# Reading a nanobody interface on 3-dehydroquinate dehydratase

Our target is a bacterial 3-dehydroquinate dehydratase, an enzyme of the shikimate pathway.

Target sequence: MAEIDARLQALGRELDVEVESFQTNHEGEMCERIHQAYADGVDAVLINAGAWTHYSYGIRDALAILPVPIVEIHMSNIHAREPFHHQSVFAEIAKGQICGFGTESYLLGLCAAVAATAQ

Starting nanobody: QVQLVESGGGSVQAGGSLRLSCAASGRTSSLRSMAWFRQAPGKERENVAVILLYNGYAYYAESVKGRFTISRDNAKNTVYLQMNSLKPEDTAVYYCAARGLFRRNPHSPSSYKYWGQGTQVTVSS

The site takes in the target's acidic stretch from D16 to E20, a helix end and loop from Y38 to D43, the loop from P67 to P69, and the chain's end from A113 to Q119. Numbering runs sequentially along each chain and follows no antibody scheme.

All structures and binding effects here are predicted by computer, not measured in a laboratory. Each variant is built on the baseline, the best design so far, and compared with it. Mutations are always in the nanobody.

## 1. F102I + R104V

Suppose someone claims that F102I + R104V improves binding. Do you agree? The prediction disagrees: binding is far worse. In the baseline's CDR3, F102 rests on a largely nonpolar target patch including V17, A113 and V114, while R104 forms a salt bridge with the target's E20. The variant has no reliable modelled pose, so we cannot tell which change matters.

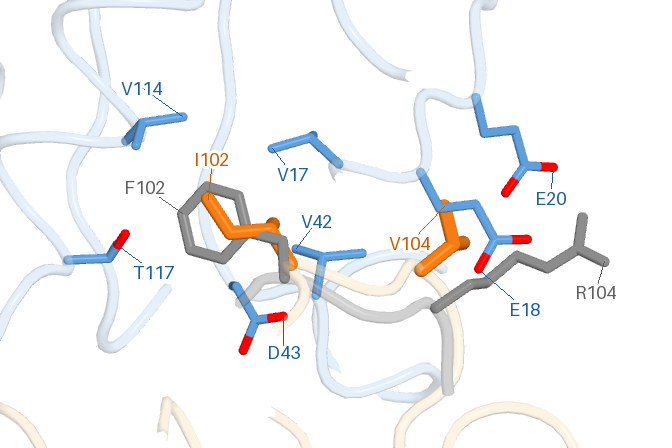
F102I + R104V near the target's V17, E18, E20 and V114, with old side chains gray, new ones orange and target residues blue. Throughout, dashed lines are the polar contacts of just the one model drawn; only those that persist from model to model count as bonds in the text.

## 2. R99N

Is R99N predicted to be the better binder? No, it is predicted to be far worse. R99, in CDR3, forms a salt bridge with the target's D43. Asparagine is shorter and neutral, and no dependable pose emerges. Since this mutation stands alone, we can infer that arginine's reach or charge matters here.

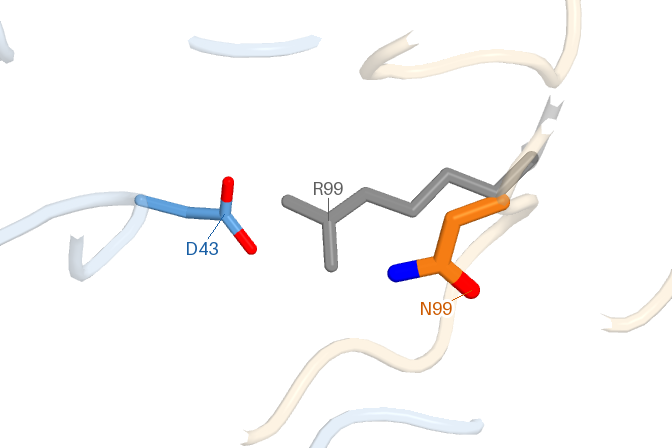
R99N beside the target's D43.

## 3. Y57L + L101A

Is Y57L + L101A a good idea or a bad one? A bad one, as predicted affinity drops sharply. Y57, in CDR2, hydrogen-bonds to the target's Y38 and packs against Y38 and P67; L101, in CDR3, leans on the target's D16. Leucine cannot make that hydrogen bond and alanine has little reach, but the variant's placement is too uncertain to separate these effects.

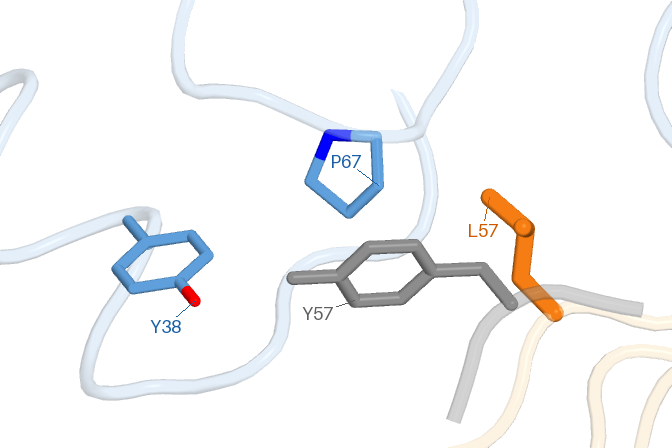
Y57L beside the target's Y38 and P67.

## 4. Y57P + L101V

If we dropped Y57P + L101V, would we miss a better binder? No, predicted binding declines steeply. The same contacts with the target's Y38, P67 and D16 are at stake, and again there is no trustworthy pose. Proline removes the ring and hydroxyl of Y57 and constrains the backbone, a plausible cost, though L101V may contribute.

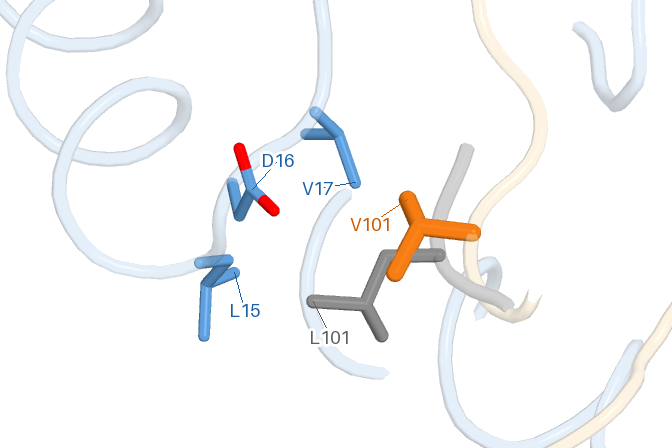
L101V, laid onto the baseline pose, near the target's L15, D16 and V17.

## 5. Y54Q + Y59S

Does Y54Q + Y59S bring any benefit? None; it is a large predicted liability. In the baseline's CDR2, Y54 hydrogen-bonds to the target's P67 backbone and touches P69 and T117, while Y59 lies against the target's Y38, G41 and P67. The variant cannot be placed with confidence, perhaps because smaller polar groups cannot cover what the rings do.

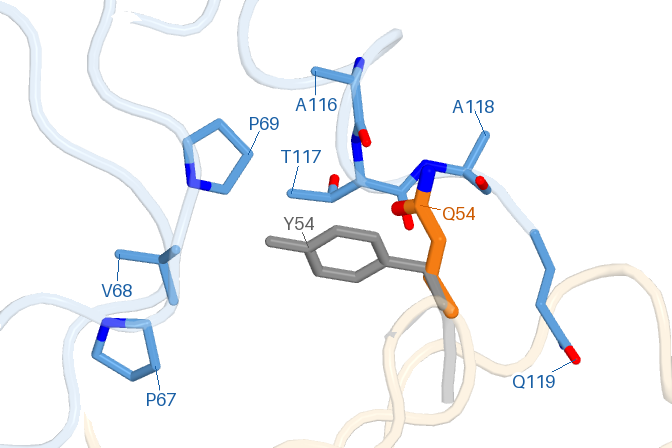
Y54Q, laid onto the baseline pose, near the target's P67, P69 and T117.

## 6. R99G + L101Y

After R99G + L101Y, does binding go down? Yes, the prediction falls a long way, and no clear pose remains. Glycine cannot keep the salt bridge to the target's D43, and tyrosine puts a bulky ring where leucine meets the target's D16. The result echoes R99N, although either mutation could contribute.

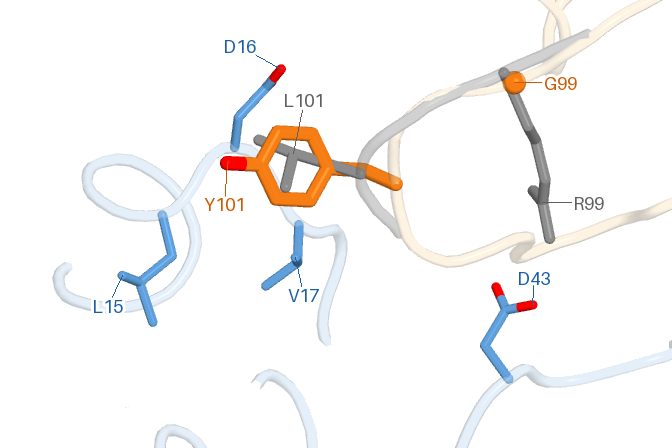
R99G + L101Y, laid onto the baseline pose, near the target's D16 and D43.

## 7. L52R + L101G + F102I

Here is a claim: L52R + L101G + F102I beats the baseline. Agree or disagree? The prediction agrees, and all these mutations carry forward. In CDR2, L52 only grazes the target's P67 and V68. R52 packs against V68, forms a salt bridge with D43 and hydrogen-bonds to the backbone of G41 and V42. A long, positive side chain seems well suited to this acidic loop.

G101 gives up most of its contact with the target's D16. I102 covers less of the target than phenylalanine but keeps V17, D43 and V114, and its backbone now pairs with that of D16 and E18. Glycine's flexibility may permit this, but the gain belongs to the combination.

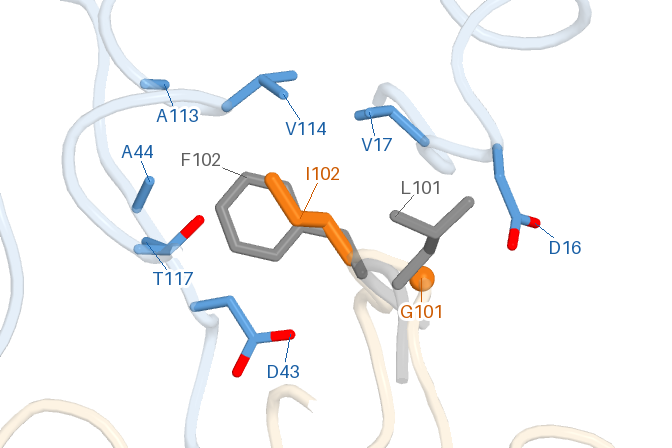
L101G + F102I near the target's D16, V17, D43 and V114.

## 8. P106V

Is P106V predicted to be the better binder? Yes, by a wide margin, and it joins the baseline. P106, in CDR3, simply rests on the target's G41. Valine keeps that contact and adds a backbone-to-backbone hydrogen bond with the target's D40. Proline lacks a backbone NH, so restoring one is a likely explanation. The loop around it also engages: the nanobody's N105 and H107 now touch D40, and R103 pairs with the target's D43 backbone.

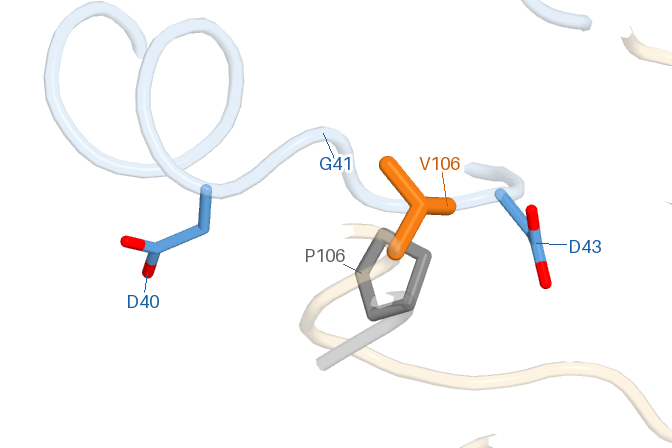
P106V beside the target's D40, G41 and D43.

## 9. R32L + R104V

Is R32L + R104V a good idea or a bad one? A good one: predicted affinity rises, and both mutations stay. In CDR1, leucine trades arginine's hydrogen bonds with the target's V114 and T117 for packing against D43 and T117. V104 loses salt bridges to the target's E18 and E20, but still packs on both, keeps its backbone bond to E18 and adds contact with V42.

Close packing may outweigh those polar contacts, though neither mutation is isolated. Notice that F102I and R104V, costly together in the first variant, now both sit in the baseline. Context matters.

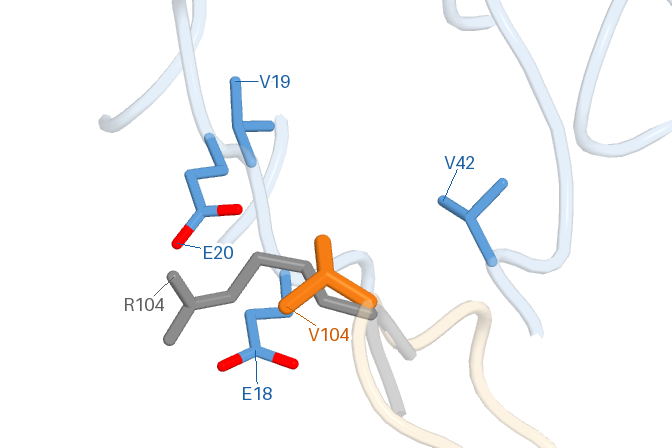
R104V beside the target's E18, E20 and V42.

## 10. N105T

Would skipping N105T mean missing a better binder? No, predicted binding declines greatly. N105 lies against the target's D40, and with threonine no credible pose is found. Branching close to the backbone might disturb this part of CDR3, but the one known contact does not explain so large a loss.

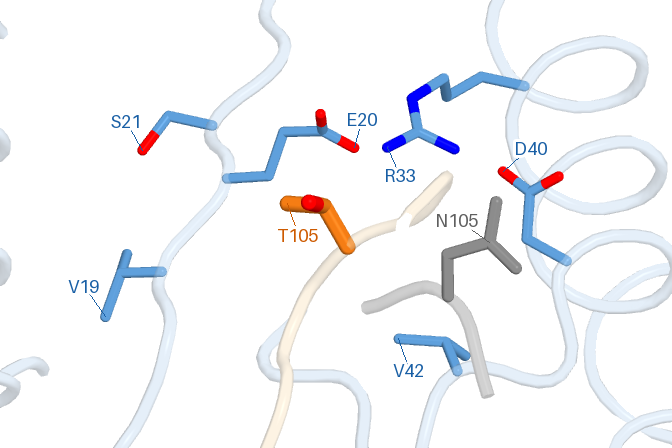
N105T, laid onto the baseline pose, near the target's E20, D40 and V42.

## 11. Y54S + Y57F

Is there any benefit from Y54S + Y57F? No, the pair is a predicted liability. S54 loses tyrosine's packing on the target's T117 and only brushes Q119. F57 lies against the target's Y38 and P67 but lacks the hydroxyl that bonds to Y38. The nanobody's T28, L31 and L53 also let go of Q119, so the cost may extend beyond the mutated positions.

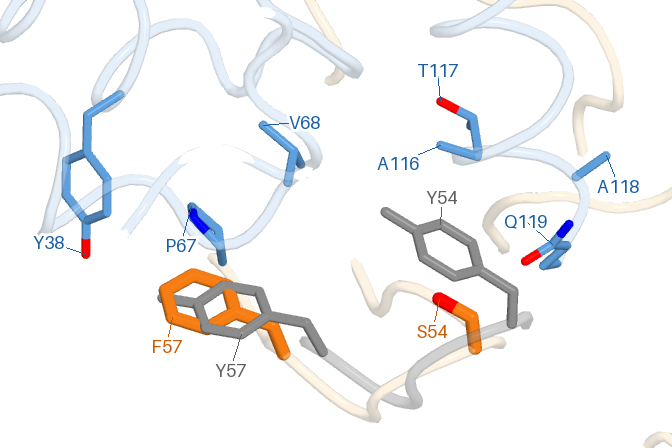
Y54S + Y57F near the target's Y38, P67, T117 and Q119.

## 12. R52N + Y57F + V104T

Does binding go down after R52N + Y57F + V104T? Yes, predicted binding drops far. N52 makes no lasting contact where arginine holds the target's G41, V42, D43 and V68. F57 again lacks the bond to the target's Y38, and the same Q119 contacts disappear. T104 adds hydrogen bonds to the target's E18 and E20 but loses V42. New hydrogen bonds in one place do not guarantee a better interface.

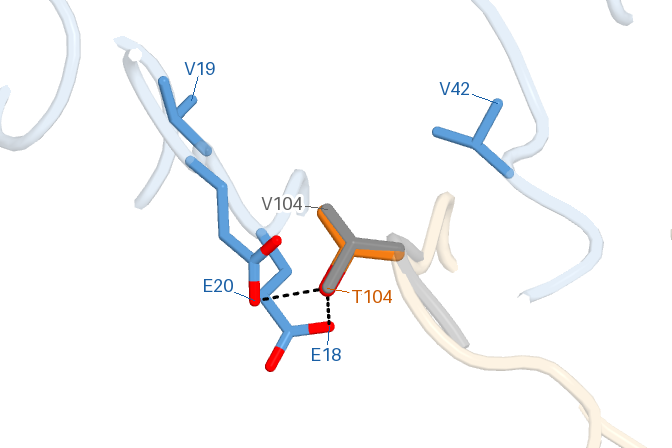
V104T beside the target's E18, E20 and V42.

## 13. H107V

Someone claims that H107V binds better than the baseline. Do you agree? The prediction says otherwise: it binds far worse. H107, in CDR3, hydrogen-bonds to the target's A39 backbone and rests on D40. Valine's side chain offers neither a ring nor a hydrogen bond, which may be why the variant finds no convincing pose.

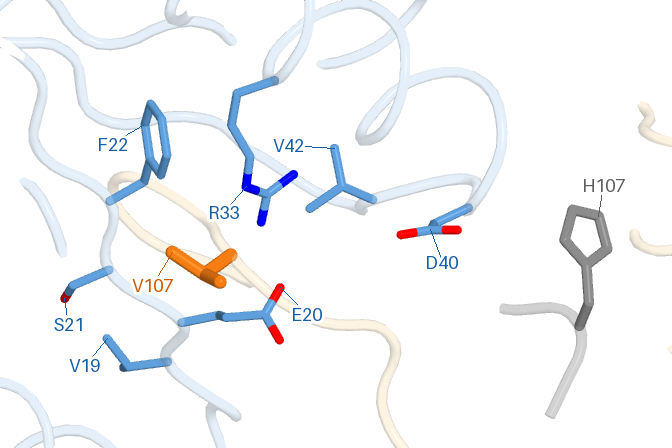
H107V, laid onto the baseline pose, near the target's F22, R33 and D40.

## 14. S29I + R52I + N55Q

Is S29I + R52I + N55Q predicted to be the better binder? No, it is predicted to be much worse. In CDR1, S29 only skims the target's Q119, and isoleucine makes no stable contact. I52 hardly reaches the target's D43, and the longer Q55 loses asparagine's bond to the target's P67 backbone. The nanobody's T28, L31 and L53 again release Q119. Both replacements of R52 accompany large losses, which suggests it matters without isolating it.

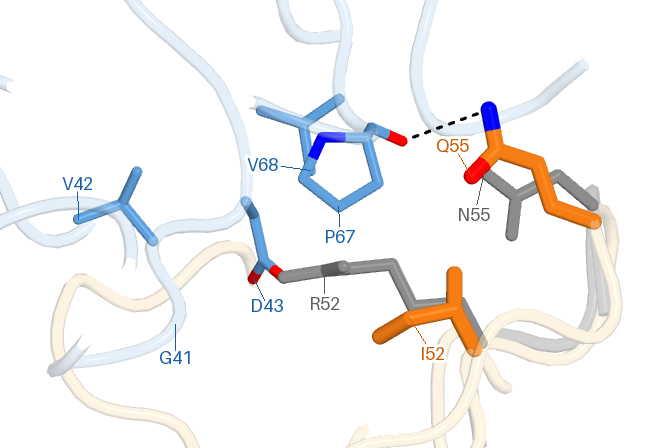
R52I + N55Q near the target's G41, V42, D43 and P67.

## 15. S29N + R99G

Is S29N + R99G a good idea or a bad one? A bad one, since predicted binding drops. N29 gains a backbone hydrogen bond to the target's Q119, but G99 gives up the salt bridge to D43, and the nanobody's V104 slips off V42. A pose survives this loss of R99, possibly because R52 now also engages D43.

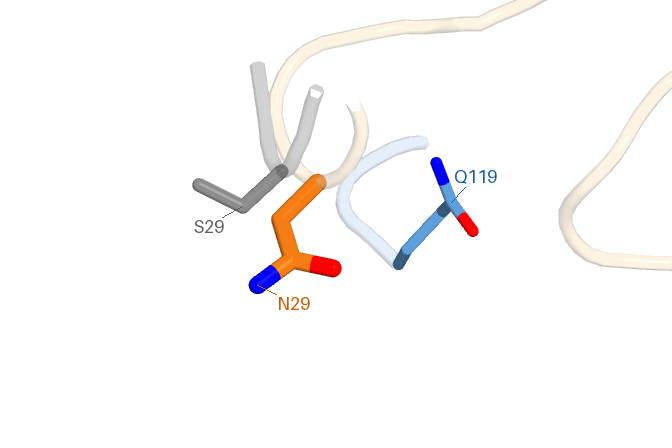
S29N beside the target's Q119.

## What this target wants

The best design comes from variant 9 and carries R32L + L52R + L101G + F102I + R104V + P106V. It has a confidently modelled interface and is predicted to bind far better than the starting nanobody.

Final nanobody: QVQLVESGGGSVQAGGSLRLSCAASGRTSSLLSMAWFRQAPGKERENVAVIRLYNGYAYYAESVKGRFTISRDNAKNTVYLQMNSLKPEDTAVYYCAARGGIRVNVHSPSSYKYWGQGTQVTVSS

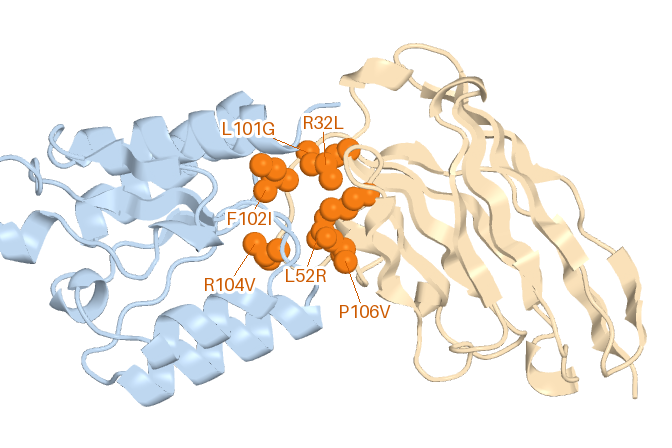
The final complex, with the target pale blue, the nanobody pale orange and side chains that differ from the start as orange spheres.

The predictions favor long, positive side chains at nanobody positions 52 and 99, both reaching the target's D43, with R103 pairing with the target's D16. They also favor a CDR3 that bonds through its backbone to the target's D16, E18, D40 and D43. In the best design, that loop has flexible glycine at 101 and compact, branched hydrophobes at 102, 104 and 106. Only valine's advantage over proline at 106 is shown on its own.

Around this core, the predictions favor keeping the nanobody's N105 and H107 against the target's D40, its Y54, N55, Y57 and Y59 along the target's T117, P67, Y38 and G41, and its T28, L31 and L53 on Q119. L32 supplies nonpolar packing on the target's T117.

Designs fare worse in the predictions when they lose R52 or R99, replace the CDR2 tyrosines, or put threonine at 105, proline at 106 or valine at 107. The evidence on R52 and the tyrosines comes only from combined mutations, so hold those lessons more loosely.